Student: Which surface of the target does the binder cover?

Tutor: A patch of strands and adjoining loops on glycine cleavage system H protein from Actinomycetota, contacted by helices 2 and 3 of a 90-residue minibinder. All structures and binding effects here are predictions, not experimental findings.

Student: The target's sequence is: MTTPLELGGYEIRLDRRYHPDTHLWVQEVGDGRVRVGFDALTADTYGALAQLVMSPAGSAVGRGDEFGSLEAAKFVGPLTAPVSGVIAAVNAEVLADPETVLRDPYGHGWLAEFTVADGVGDLLEGEAAREWFADEVAAYRDKGLVAE

The starting binder is: SEELRERKKKVIEELKEILEKYKALLEEAEKSGEYDEESIEMLKLIIASLEETIKKAEETPDDSPELEKDLNQQEGALDAVIVLFELLTQ

The first trial swaps binder I46→K, where isoleucine rests on target G58. Would that disrupt binding?

Tutor: Yes, predicted binding is severely disrupted, and no reliable pose emerges. A charge probably fits poorly where the isoleucine packed.

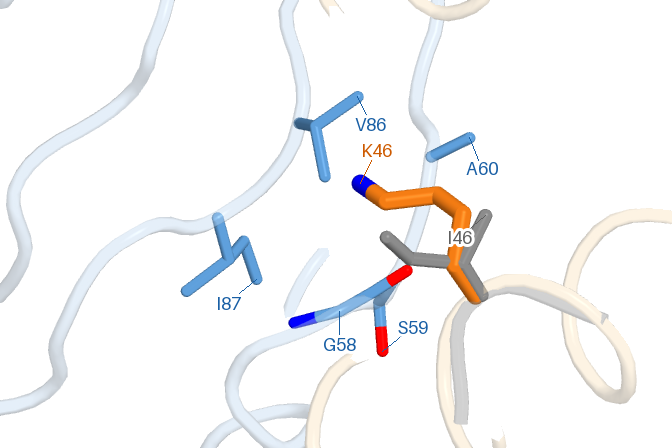
I46→K overlaid near target G58 and V86, with the old side chain gray, the new orange and target residues blue. In every panel, a dashed line is a polar contact in that particular model; the text goes by what most predictions agree on, which may be fewer bonds.

Student: Binder G76 only grazes target V61, G62 and S84. Is binding enhanced by G76→R?

Tutor: Yes, predicted binding is enhanced, and this becomes the parent, the design that subsequent swaps build on. Arginine forms a salt bridge with target D65, the likely source of the gain. Helix 2 contacts also shift: I46 moves to target V86, and S49's hydrogen bond moves from the backbone of target A60 to that of G58.

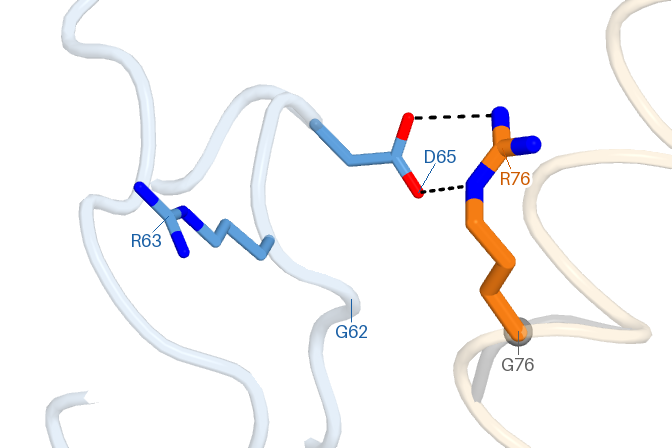
G76→R beside target G62, R63 and D65.

Student: Does R76→W, replacing that partner of target D65, disrupt association?

Tutor: Yes, modelled association is badly disrupted, leaving no dependable pose. Tryptophan cannot form the salt bridge, and since glycine did allow a pose, its bulk probably hurts too.

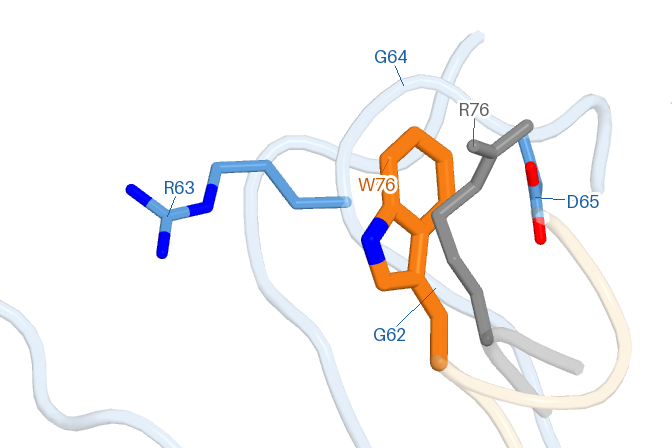
R76→W beside target G62 through D65.

Student: S49→G + R76→K + V83→A changes residues touching target G58, D65 and A117, respectively. Is binding lower or higher?

Tutor: Neither; it is predicted to be essentially the same, so the parent stays. Lysine keeps the salt bridge and hydrogen-bonds to target R63's backbone, while G49 and A83 nearly lose contact. Either positive residue seems to serve, though the swaps could offset one another.

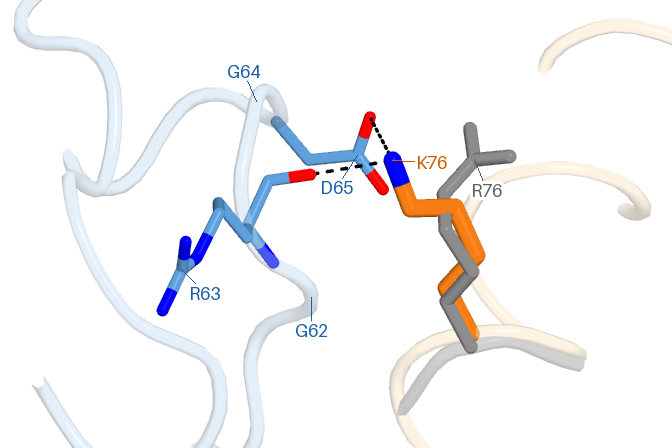
R76→K beside target G62, R63 and D65.

Student: Binder Q73 lies against target D65. Is Q73→R an improvement over the parent?

Tutor: No, it's computed to be on par and isn't retained. Arginine still touches target D65 and adds a hydrogen bond to E66's backbone, without evident benefit.

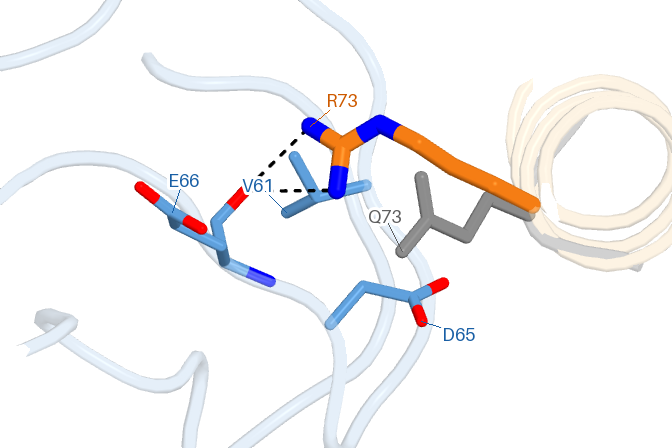
Q73→R near target D65 and E66.

Student: I46→P + R76→H + L84→G alters the contacts with target V86, D65 and T115. Keep or toss?

Tutor: Toss; predicted binding worsens greatly, with no credible pose. Proline and glycine can destabilize helices, and histidine is mostly neutral, so any of them could contribute.

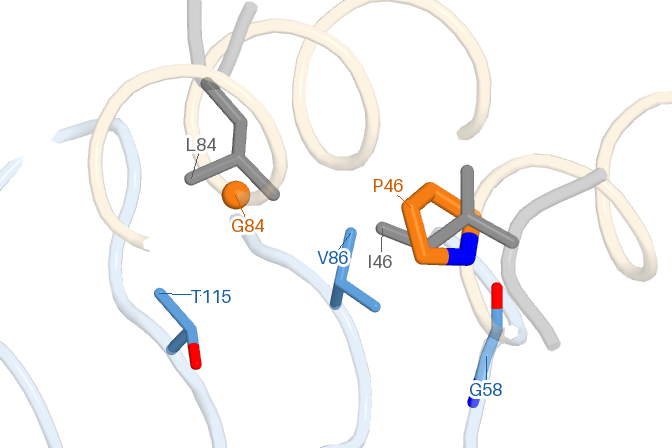
L84→G and I46→P overlaid near target G58, V86 and T115.

Student: Binder A80 touches target G85, V81 skims target A60 and V86, and L88 has no steady contact. Would A80→V + V81→L + L88→W disrupt binding?

Tutor: No, it enhances predicted binding, and all three enter the parent. V80 covers target A60, S84 and G85, L81 meets target A60, and W88 still lacks a steady partner. Binder L84 gains target A117, while S49 loses its hydrogen bond. Fuller nonpolar packing plausibly helps, but no swap is isolated.

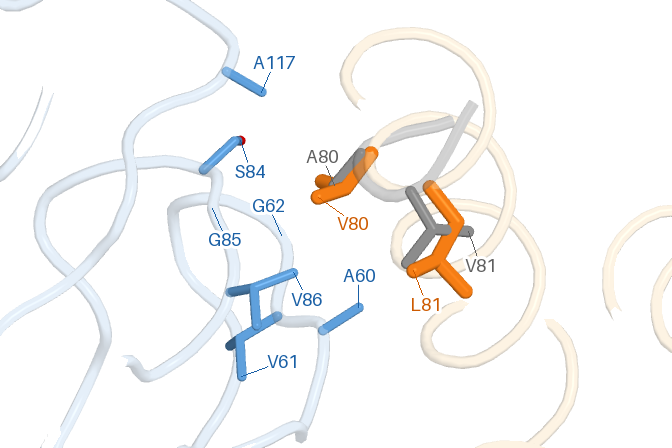
A80→V and V81→L near target A60, S84, G85 and V86.

Student: Binder I46, Q73 and A77 touch target V86, D65 and A60, respectively. Is binding enhanced by I46→Y + Q73→R + A77→F?

Tutor: No, it is sharply diminished in the prediction, which gives no trustworthy pose. Q73→R alone was tolerated earlier, so crowding by the aromatic rings is the likelier cause.

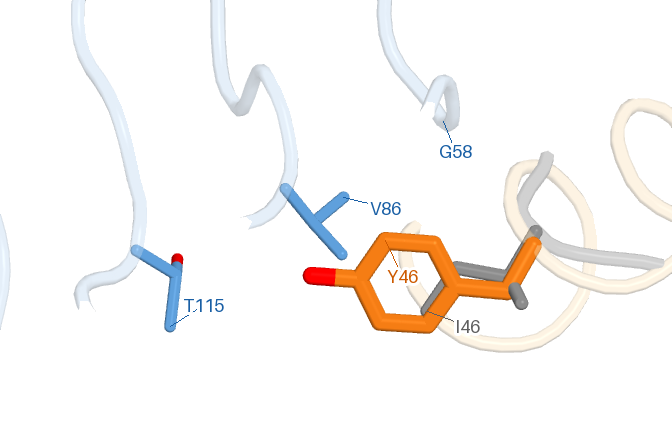
I46→Y overlaid near target G58, V86 and T115.

Student: Binder L45 sits on target A57, and both A77 and L81 on target A60. Does L45→I + A77→K + L81→M disrupt association?

Tutor: Yes, computed association is heavily disrupted. All three keep their partners, but binder I46, Q73 and V80 lose target V86, D65 and S84, respectively. Accommodating a long, charged lysine may shift the helices.

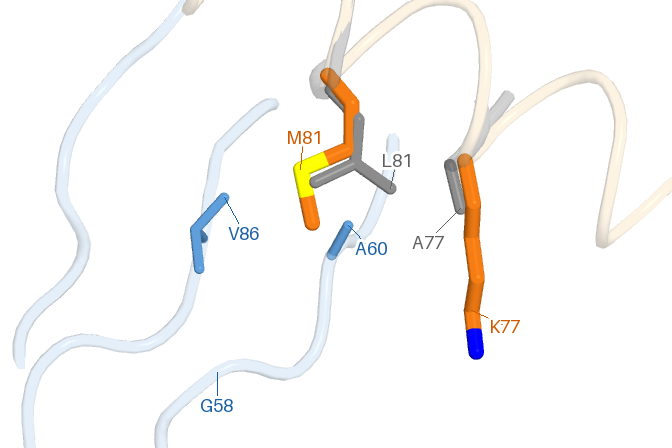
L81→M and A77→K near target A60 and V86.

Student: R76→Y + A77→M + L81→H replaces the bridge to target D65 and the same pair on target A60. Is binding lower or higher?

Tutor: Much lower, by prediction. M77 and H81 still reach target A60, but Y76 hardly meets D65 there, and neighbouring packing thins. The missing salt bridge probably contributes.

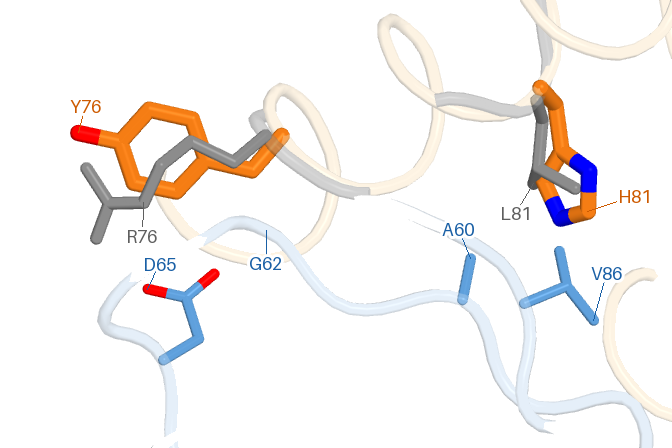
R76→Y and L81→H near target A60 and D65.

Student: Binder V80 nestles among target A60, S84 and G85. Is V80→N an improvement?

Tutor: No, it's a large predicted step backward, without a convincing pose. Asparagine is similar in size, which suggests the cost lies in burying a polar amide.

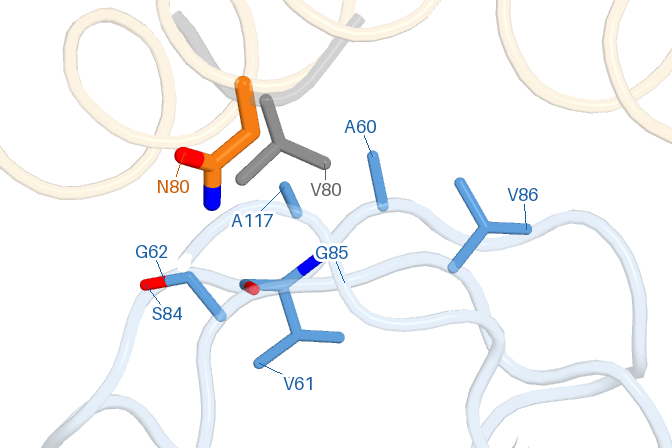
V80→N overlaid near target A60, S84 and G85.

Student: R76→G + L81→A + V83→L changes residues on target D65, A60 and A117, respectively. Keep or toss?

Tutor: Toss; expected binding falls steeply. All three positions now scarcely reach the target, even the larger leucine. Losing the salt bridge and packing together likely explains it.

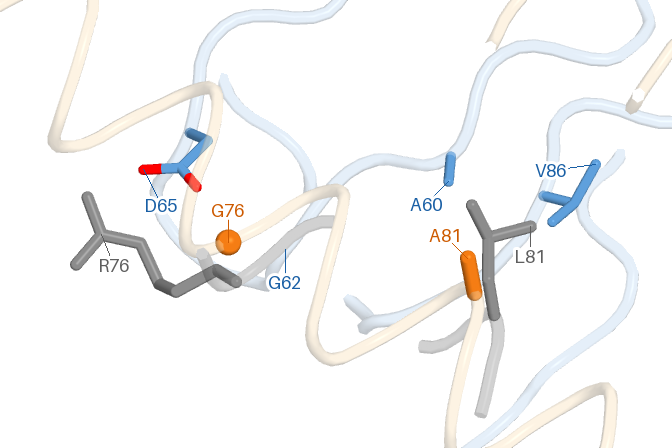
R76→G and L81→A near target A60, G62 and D65.

Student: Binder Q73 touches target D65, while V80 and L81 share target A60. Would Q73→V + V80→D + L81→K disrupt binding?

Tutor: Yes, modelled binding is drastically disrupted, and the binder finds no clear placement. Burying charges against that alanine is probably costly, consistent with V80→N.

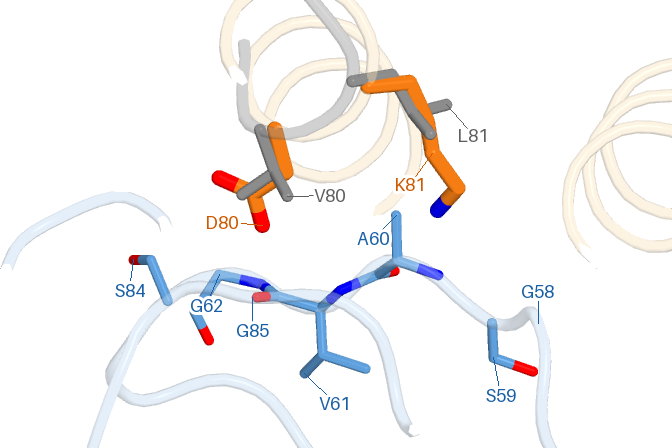
V80→D and L81→K overlaid near target A60, S84 and G85.

Student: Binder M42 contacts target A88, Q73 target D65, and L84 target V86 and A117. Is binding enhanced by M42→V + Q73→Y + L84→V?

Tutor: No, predicted binding is diminished. V42 and Y73 keep their partners, but V84 loses target V86 and V80 loses target S84. Shorter reach at binder position 84 may matter, even though W88 now touches target T115.

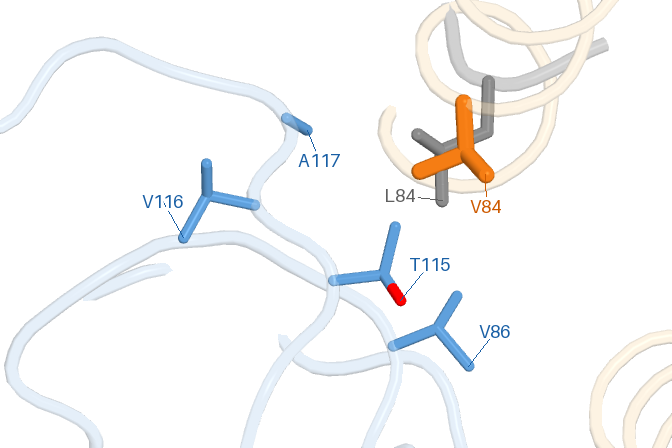
L84→V near target V86, T115 and A117.

Student: Binder S49 rests on target G58. Does S49→T disrupt association?

Tutor: No, computed association is about unchanged, and the parent stays. Threonine hydrogen-bonds to target G58's backbone and also touches S59 there, but these additions bring no clear gain.

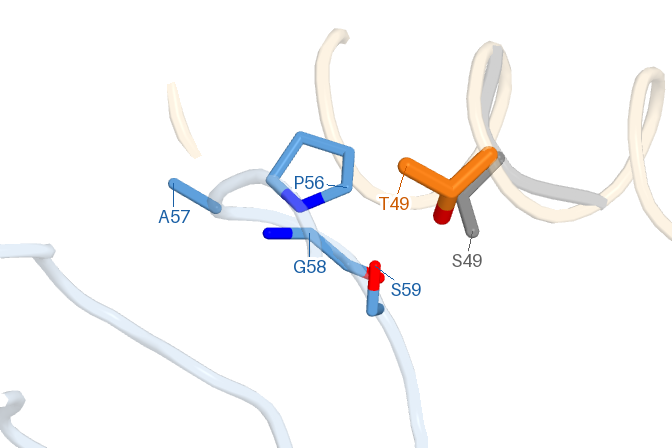
S49→T near target G58 and S59.

Student: Is binding lower or higher after V80→L, where valine covers target A60, S84 and G85?

Tutor: Lower, in the prediction. Leucine lies on target V61 and S84, while binder V83 and L84 lose their packing. The longer side chain may prop helix 3 away.

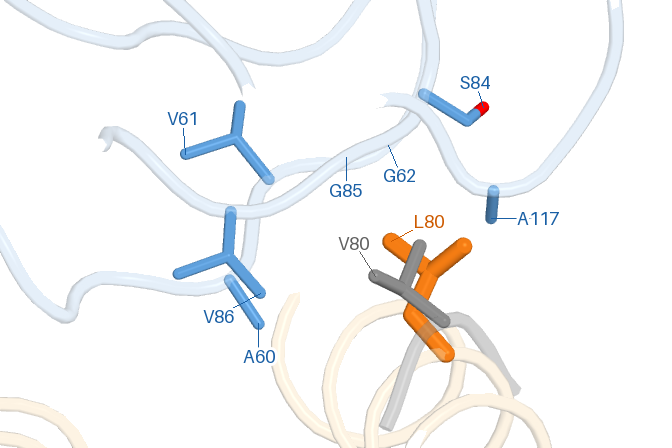
V80→L near target A60, V61, S84 and G85.

Student: Binder L45 meets target A57, Q73 target D65, and L84 target V86 and A117. Is L45→M + Q73→D + L84→R an improvement?

Tutor: No, it's predicted to be a major step backward, with no reliable pose. Aspartate may repel target D65, and arginine brings charge to a nonpolar contact.

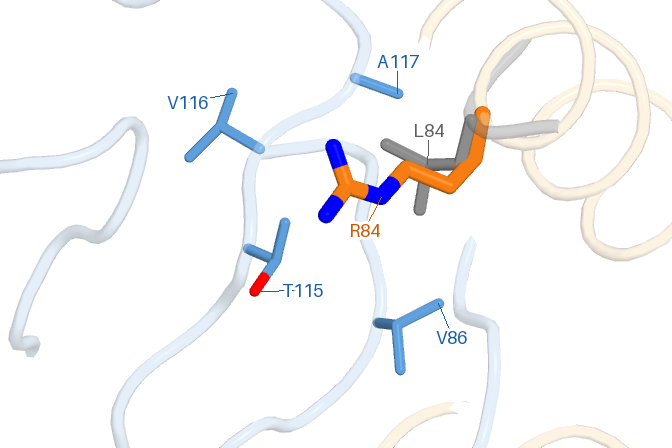
L84→R overlaid near target V86 and A117.

Student: L45→F + R76→W + L84→F replaces those same leucines and the bridge to target D65. Keep or toss?

Tutor: Toss; modelled binding is far worse, and the placement is uncertain. R76→W was already damaging alone, so the phenylalanines can't be judged separately.

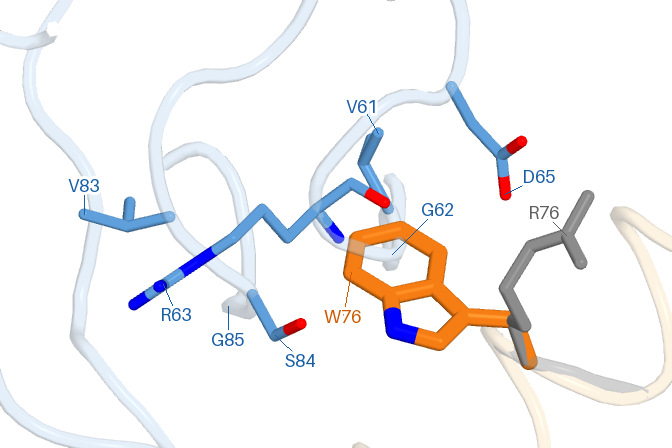
R76→W overlaid near target G62, R63 and D65.

Student: Which design is best overall?

Tutor: The one carrying G76→R + A80→V + V81→L + L88→W. It is predicted to bind far better than the start, with a confidently modelled interface: SEELRERKKKVIEELKEILEKYKALLEEAEKSGEYDEESIEMLKLIIASLEETIKKAEETPDDSPELEKDLNQQERALDVLIVLFELWTQ

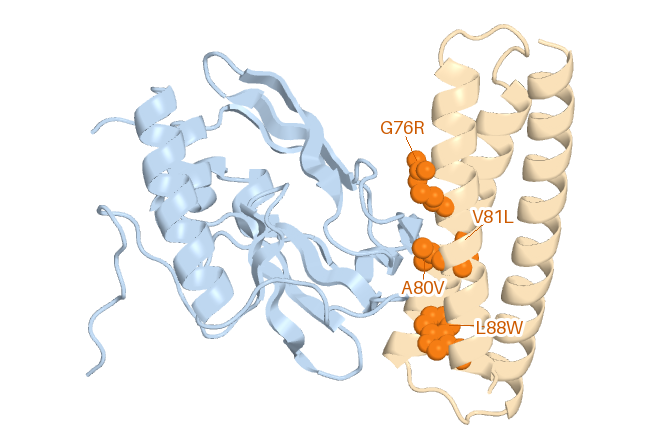
The final complex, with the target pale blue, the binder pale orange and side chains that differ from the start as orange spheres.

Student: What does this target want from a binder?

Tutor: The predictions favor a closely fitted nonpolar face beside a positive charge. Binder position 76 supplies that charge to target D65, as arginine or probably lysine. Position 80 does best with valine against target A60, S84 and G85; leucine appears too long and asparagine too polar.

Around it, binder A77 and L81 cover target A60, while I46 and L84 cover target V86. A small residue at 77 and leucines at 81 and 84 look preferable, though that evidence comes from combined swaps. Extra hydrogen bonds from binder positions 49 and 73 add little. The predictions argue against charge or aromatic bulk within the nonpolar face, helix-breaking residues, and giving up the salt bridge.